The target was coenzyme PQQ synthesis protein D (PqqD) from an unclassified Thermococcus, possibly a single domain of it. The binder was a 126-residue nanobody, numbered sequentially rather than by an antibody scheme.

Target sequence: MEWIYSKKPKVVEGIIAIEEEGKMKLFNPTTGKKHVLNTTGKYIFQLCDGEKTVEDIWKLVVRDFNCSNIKKVKEDVCRFLYLLAKRGYIEFKE

Starting binder: QVQLVESGGGLVQAGGSLRLSCAASGNIYRLESMGWYRQTPGSQRELVATILAEGNRFAGNTNYVDSVKGRFTISGDNAKNTVYLQMSSLKPEDTAVYYCNLLRRQPRTGVRVLYWGQGTQVTVSS

Modelled complex:
């Protein structure tokens, strides 16, 4: 998992984010699949610009959500980004 | 953060007219389109009309569902970030909740974000 920290997640072209009633859904019009994000997931997804590393992202989550369990945050951010990549919402760049 | 506020709905007799407004506020950077959709209970929201934008200005490119062509007109006011739906020759089957939406791209990620308003009721009596 440590090798992933230098990768730069970027949202796949064509994904649509739908904001309604304070929630965000990701929609892939090619597959028709949808994925609902919670508040933290929305925050992380919006940082996937192809320029910030995974390390940059989990550090921002720790800072902005005042997290005390840094090890858990690292693991959760990596697991979440991996899930989004597996489902075709983001890709990891060098 | 974008807020959409619809107004102008109400009760009208068949053959009458209404003008709906949708004012957009907040960060509308890289605006791509605004549009009107409508929904009856138990159905999906269906397209009514769209207007495209370029450079945060409405470009005049419009599209309509066949059932409203010649009766409804979508237009935009760039100074107010507002779109209108002028509805004429209203029929009972136009009765629905009308929703405004807005599509833009986020500055950093380029992701398209679709925002919905809360809706305004249009009721057309026979």

The site comprised strand residues V11 and I16 through E20, helix residues K42, F45 and Q46, and nearby loop residues including I15, C48 and D49. The binder's CDR3 lay along the strand and reached toward the helix, while its framework R45 and W116 met target E20.

All structures and binding outcomes here were computed, and none has been measured. Each mutant was made from the best design so far, called the reference, and compared with it.

## Mutant 1: R108D, T109K

Binder R108 formed a salt bridge with target D49, close to the like charge of target K52, and T109 packed on D49. Modeling suggested that these mutations cost much of the affinity. No reliable pose emerged. An aspartate at 108 may have been repelled by D49, though the lysine could also have contributed.

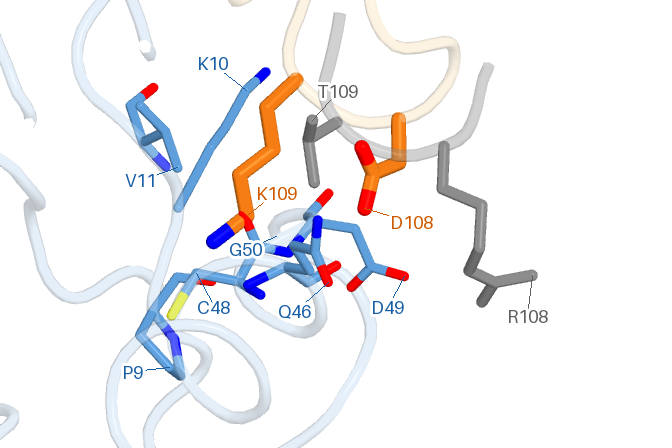
R108D and T109K overlaid on the reference pose near target V11, Q46 and D49, with old side chains gray, new ones orange and target residues blue. Only one of the repeated predictions is pictured each time, with dashes for its possible hydrogen bonds; the text counts only contacts that most of the models share.

## Mutant 2: R112M, Y115K

Binder R112 made a backbone hydrogen bond with target A17, and Y115 rested on target E19. We expected this mutant to bind more weakly than the reference. Its placement was uncertain, so any charge attraction between K115 and E19 apparently did not make up for the side chains removed.

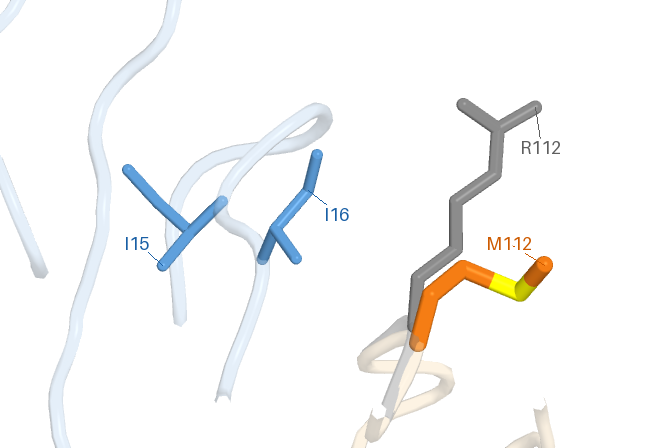
R112M beside target I15 and I16.

## Mutant 3: Q106Y, R112H, Y115P

Binder Q106 lay against target Q46, while R112 and Y115 touched A17 and E19. Compared with the reference, the mutant gave far looser predicted binding, with no dependable pose. Proline may have distorted the backbone running along the target strand, but its effect was not isolated.

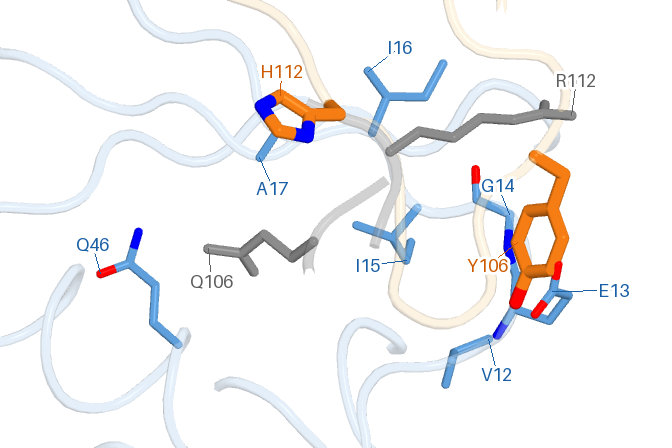
Q106Y and R112H overlaid on the reference pose near target I15, I16, A17 and Q46.

## Mutant 4: L114E

Binder L114 hydrogen-bonded through its backbone to target A17 and E19, and its side chain packed on I18. The L114E mutation seemed to hurt modeled binding badly, and the complex could not be placed with confidence. A carboxylate probably suited neither the nonpolar I18 nor a strand already carrying E19 and E20.

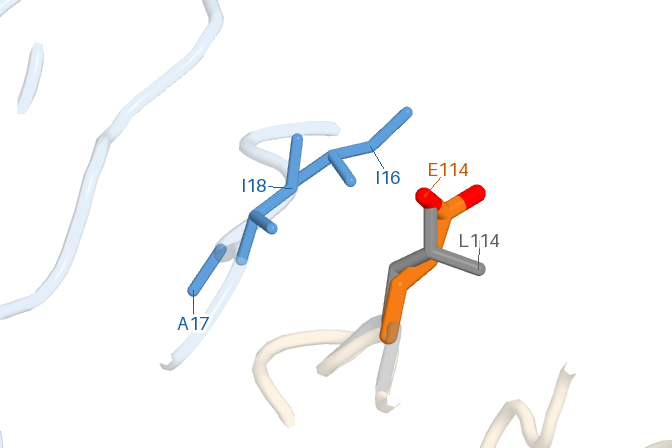
L114E beside target I16, A17 and I18.

## Mutant 5: R105A, R112N, V113Y

Binder R105 formed a salt bridge with target E13, R112 bonded to A17, and V113 packed on A17 and E19. If these mutations were introduced, the prediction was that binding would weaken sharply. No clear pose resulted. Tyrosine may have been too bulky for the valine's place, though the mutant also gave up positive charge near an acidic surface.

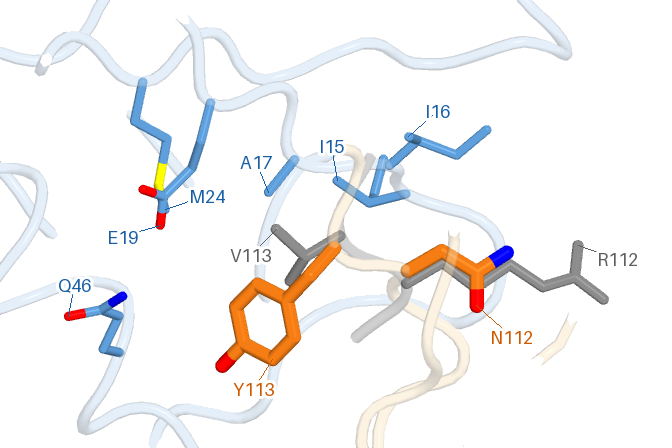
R112N and V113Y overlaid on the reference pose near target I16, A17, E19 and M24.

## Mutant 6: R105E, L114D, Y115T

Binder R105 paired with target E13, L114 sat on I18, and Y115 on E19. Were the binder to take on these mutations, the computed result would be a large loss of binding. The pose was unresolved. D114 plausibly repeated the problem of E114, and E105 could have added repulsion from E13.

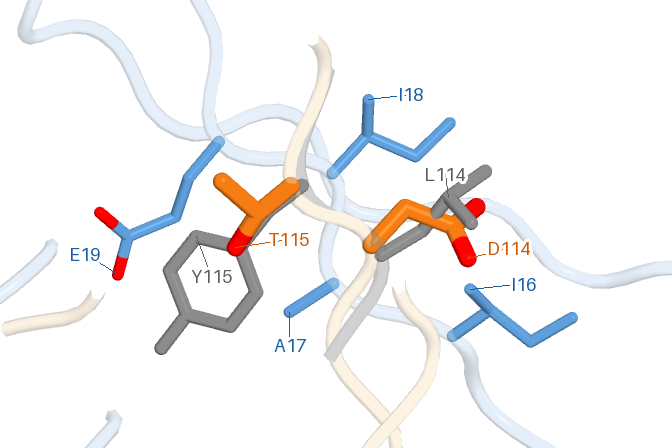
L114D and Y115T overlaid on the reference pose along target I16 to E19.

## Mutant 7: R112I

The only steady contact of binder R112 was its backbone bond to target A17. Modeling suggested that, upon R112I, the binder lost a great deal of affinity, and it found no settled pose. Isoleucine can make the same backbone bond, so that contact did not explain the result. A long, positive side chain may have mattered near this acidic target surface.

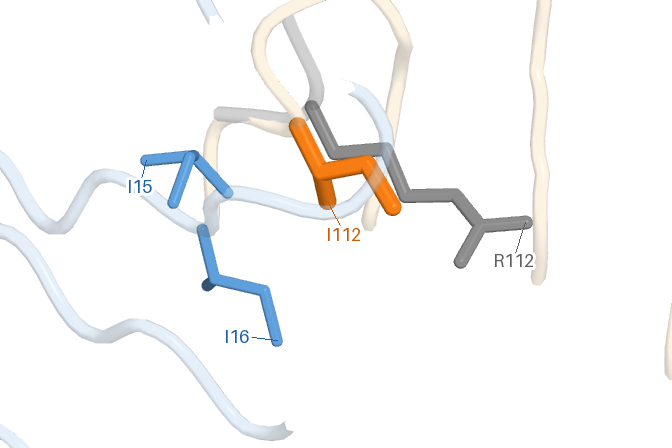
R112I beside target I15 and I16.

## Mutant 8: R108P

Binder R108 lay between an attraction to target D49 and a repulsion from target K52. For R108P, we expected stronger binding than the reference's, and it became the new reference.

P108 packed on D49, while binder T109 left D49 for target V11, Q46 and C48. The salt bridge from binder R45 to E20 was lost. Proline probably helped by stiffening the turn and removing the like charge near K52, and the salt bridge to D49 appeared dispensable.

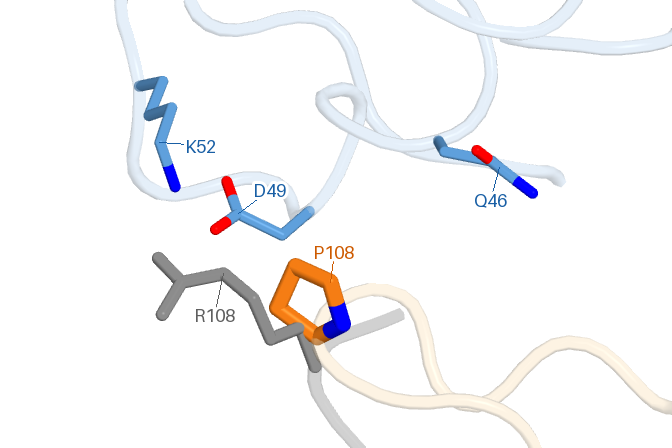
R108P beside target Q46, D49 and K52.

## Mutant 9: R105M, R112N, L114F

Binder R105 paired with target E13, R112 bonded to A17, and L114 packed on I18. Against the new reference, these mutations produced much looser predicted binding and no trustworthy pose. This fitted the earlier results of removing the charge at 112, although no single mutation could be blamed.

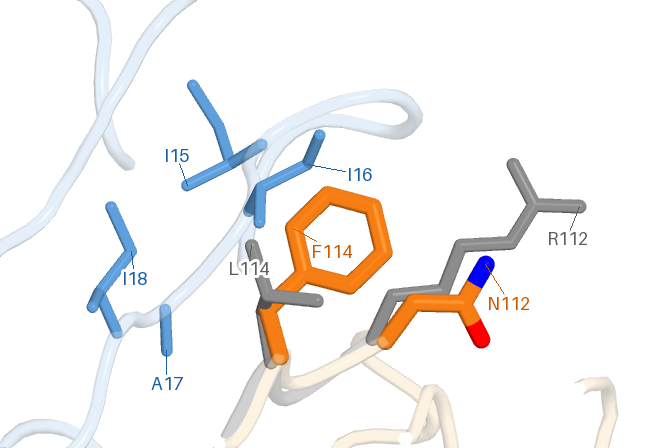
R112N and L114F overlaid on the reference pose along target I15 to I18.

## Mutant 10: L114S, Y115W

Binder L114 and Y115 covered target I18 and E19, respectively. The mutations seemed to do considerable harm to computed binding. Yet S114 kept the backbone bonds and still touched I18, and W115 still lay on E19. The contacts left the loss unexplained, though serine would bury far less nonpolar surface than leucine.

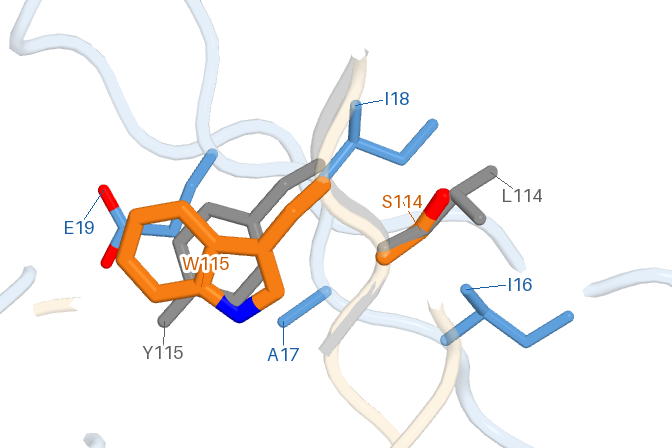
L114S and Y115W along target I16 to E19.

## Mutant 11: R112K, L114F

Binder R112 and L114 both bonded to the target strand's backbone, with L114 also against I18. With these mutations introduced, binding was predicted to weaken.

The backbone bonds survived, but F114 packed on target I16 instead of I18. Binder Q106 gained a hydrogen bond and packing with Q46, and R45 regained E20, while R105 lost E13 and V113 lost E19. The aromatic ring may have shifted how the loop sat.

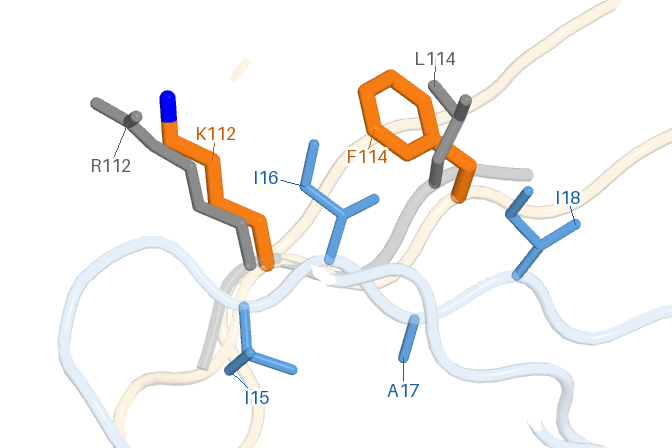
R112K and L114F along target I15 to I18.

## Mutant 12: L114F

Here only binder L114, the partner of target I18, was replaced. Were the binder to take on L114F alone, the modeled result would be a loss of binding. F114 again moved to I16, Q106 engaged Q46, and the R105 salt bridge to E13 disappeared. Phenylalanine thus appeared sufficient for that rearrangement, which was unfavorable in this version of the loop.

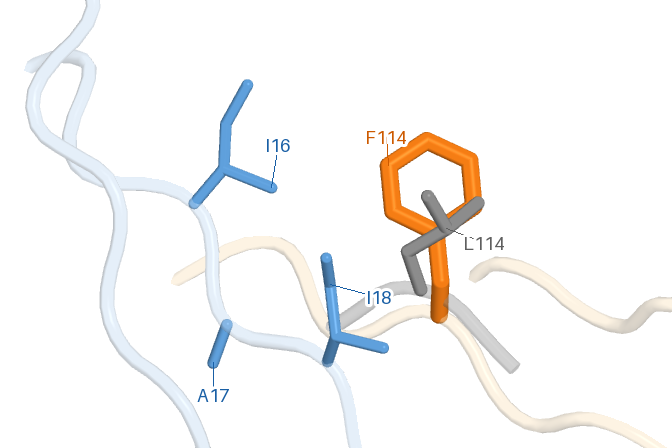
L114F beside target I16, A17 and I18.

## Mutant 13: S33G, L114F

Binder S33, in CDR1, had no steady target contact, and L114 rested on target I18. Modeling suggested that the pair lowered affinity. The contacts changed just as with L114F alone, and G33 stayed out of the interface, giving no sign of compensation.

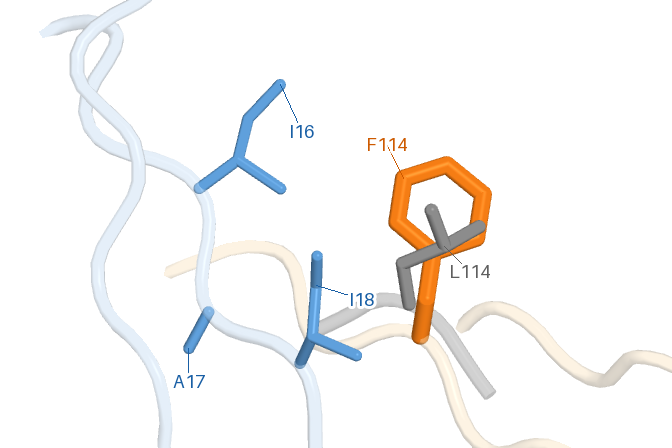
L114F near target I16, A17 and I18.

## Mutant 14: L114G, Y115H

Binder L114 and Y115 packed on target I18 and E19. For this mutant, we expected far weaker binding than the reference's. No convincing pose formed. Glycine removed the nonpolar side chain and probably loosened the paired backbone, though histidine's share was unknown.

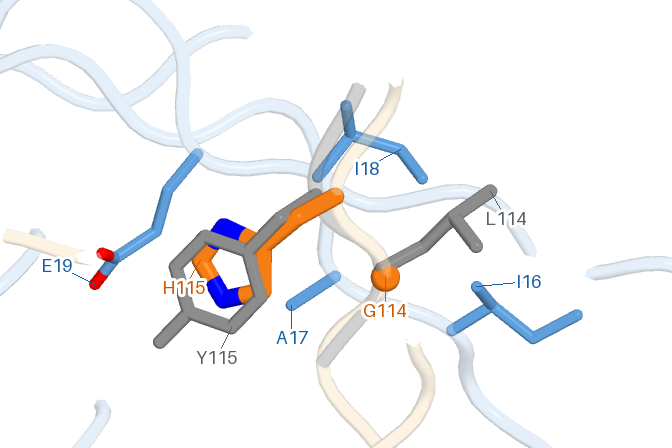
L114G and Y115H along target I16 to E19.

## Mutant 15: R105K, T109H, V113I

Binder R105 paired with target E13, T109 nestled against V11, Q46 and C48, and V113 touched A17 and E19. Relative to the reference, these mutations gave much looser computed binding, without a reliable pose. Since lysine kept the charge, crowding by the larger residues at 109 or 113 was a plausible but untested cause.

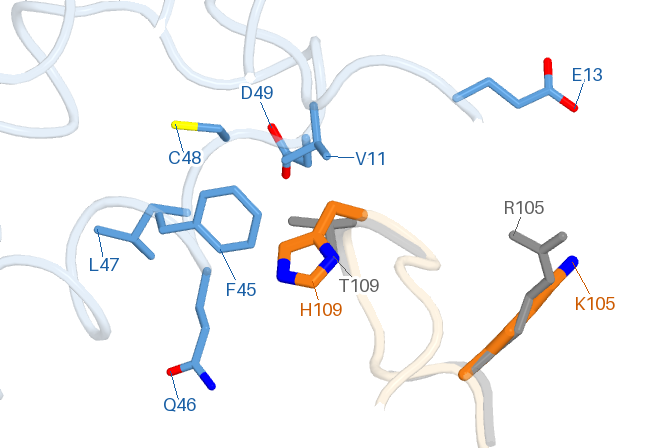
R105K and T109H near target V11, E13, Q46 and C48.

## Mutant 16: V111I

Binder V111 sat in a nonpolar patch formed by target V11, I15 and F45. The V111I mutation seemed to hurt predicted binding. Isoleucine touched the same residues, so its extra carbon found no new partner and may have overfilled a space that valine already fitted.

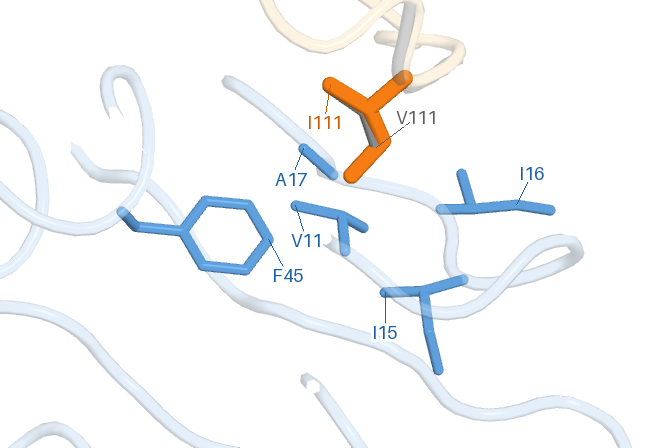
V111I among target V11, I15 and F45.

## Mutant 17: R104A, R112K

Binder R104 made no steady target contact, and R112 bonded to the backbone of target A17. If both mutations were introduced, binding was expected to improve, and this mutant became the reference.

K112 kept the bond and the positive charge, while A104 remained off the target. In the framework, R45 recovered its salt bridge with E20, and W116 packed on E20 and made a backbone hydrogen bond with E19. Longer strand pairing may explain the gain, but neither mutation was tested alone.

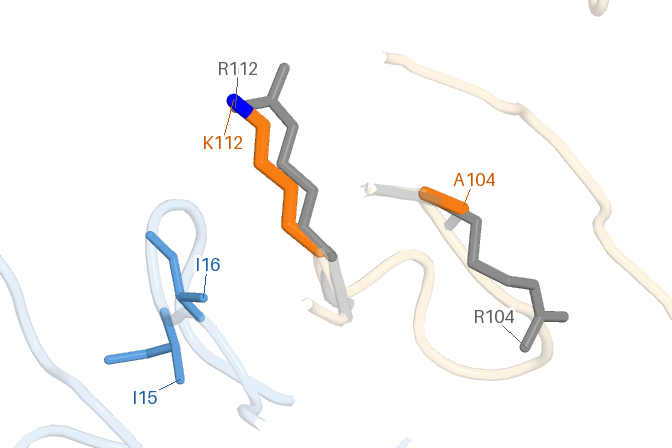
R104A and R112K, with target I15 and I16.

## Mutant 18: G55N, P108Y, K112R

Binder G55, in CDR2, had no steady contact, P108 packed on target D49, and K112 bonded to A17. Were the reference to take on these mutations, the predicted result would be weaker binding.

Y108 and R112 kept those contacts, and N55 made none. T109 touched D49 again, but R105 lost E13, V111 lost I15 and V113 lost E19. Removing the proline may have relaxed the loop, although the return to arginine could also have mattered.

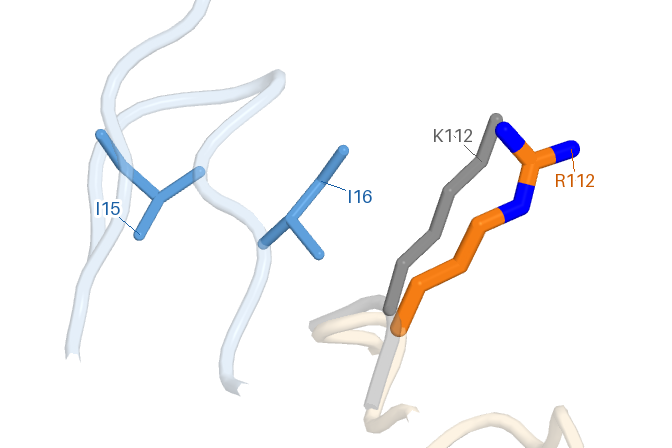
K112R beside target I15 and I16.

## Mutant 19: L103F, Q106G, L114F

In the current reference, binder L103 and Q106 had no steady target contact, and L114 packed on target I18. Modeling suggested that, with these mutations, the binder gained affinity, and they were kept.

F114 moved to I16 and retained its backbone bonds, while F103 and G106 made no steady contact. Binder P107 gained target Q46, P108 gained V11, and Q1 hydrogen-bonded to K42. T109 left V11 and Q46, and R105 lost E13.

L114F had been unfavorable earlier, so its surroundings probably mattered. Glycine may have let the turn settle differently, or F103 may have supported the loop. The inherited A104 and K112 could also have contributed.

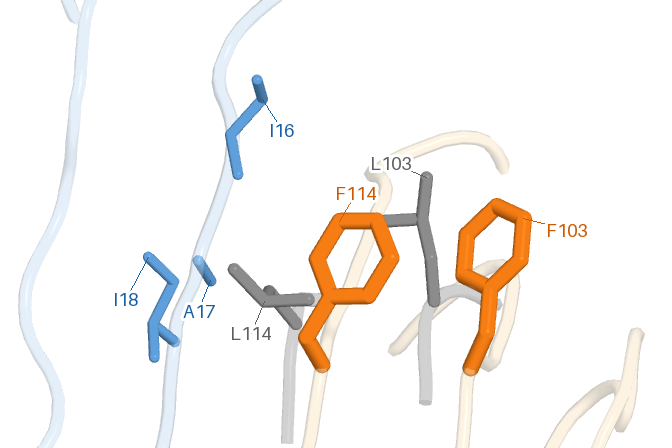
L103F and L114F, with target I16, A17 and I18.

## The best design

Mutant 19 was the best overall, carrying L103F, R104A, Q106G, R108P, R112K and L114F. Its interface was modeled with confidence, and it was predicted to bind far better than the starting design.

Final binder: QVQLVESGGGLVQAGGSLRLSCAASGNIYRLESMGWYRQTPGSQRELVATILAEGNRFAGNTNYVDSVKGRFTISGDNAKNTVYLQMSSLKPEDTAVYYCNLFARGPPTGVKVFYWGQGTQVTVSS

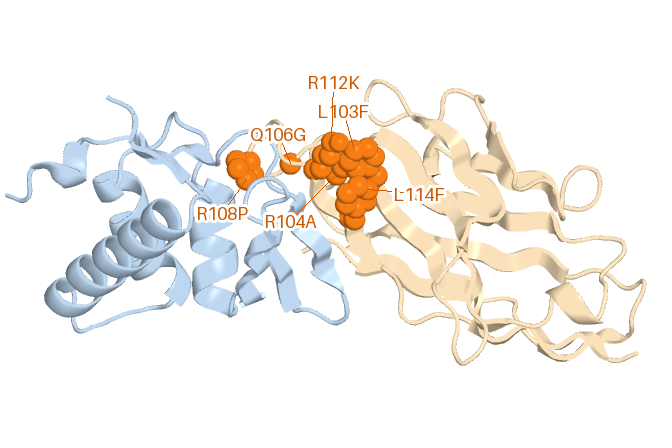
The final complex, with the target pale blue, the binder pale orange and side chains that differ from the start as orange spheres.

## What the target wanted

The predictions favored backbone pairing with the target strand, from binder 112 to A17, from 114 to A17 and E19, and from W116 to E19. Position 112 fared best with a positive side chain, ultimately lysine. Position 114 favored a sizable nonpolar one: leucine against I18 or, only in the final loop, phenylalanine against I16. Valine suited 111, against V11. V113 on A17 and Y115 on E19 were retained, although their replacements were only tested in combinations.

Near the helix, the predictions favored a proline turn, with binder P107 on Q46 and P108 against V11, F45, Q46, C48 and D49. In the framework, R45 paired with target E20, and Q1 hydrogen-bonded to E19 and K42. The salt bridges to E13 and D49 were not required.

The models argued against acidic or very small residues at 114, uncharged residues at 112, extra bulk at 111 and, less certainly, an acid at 108 facing D49.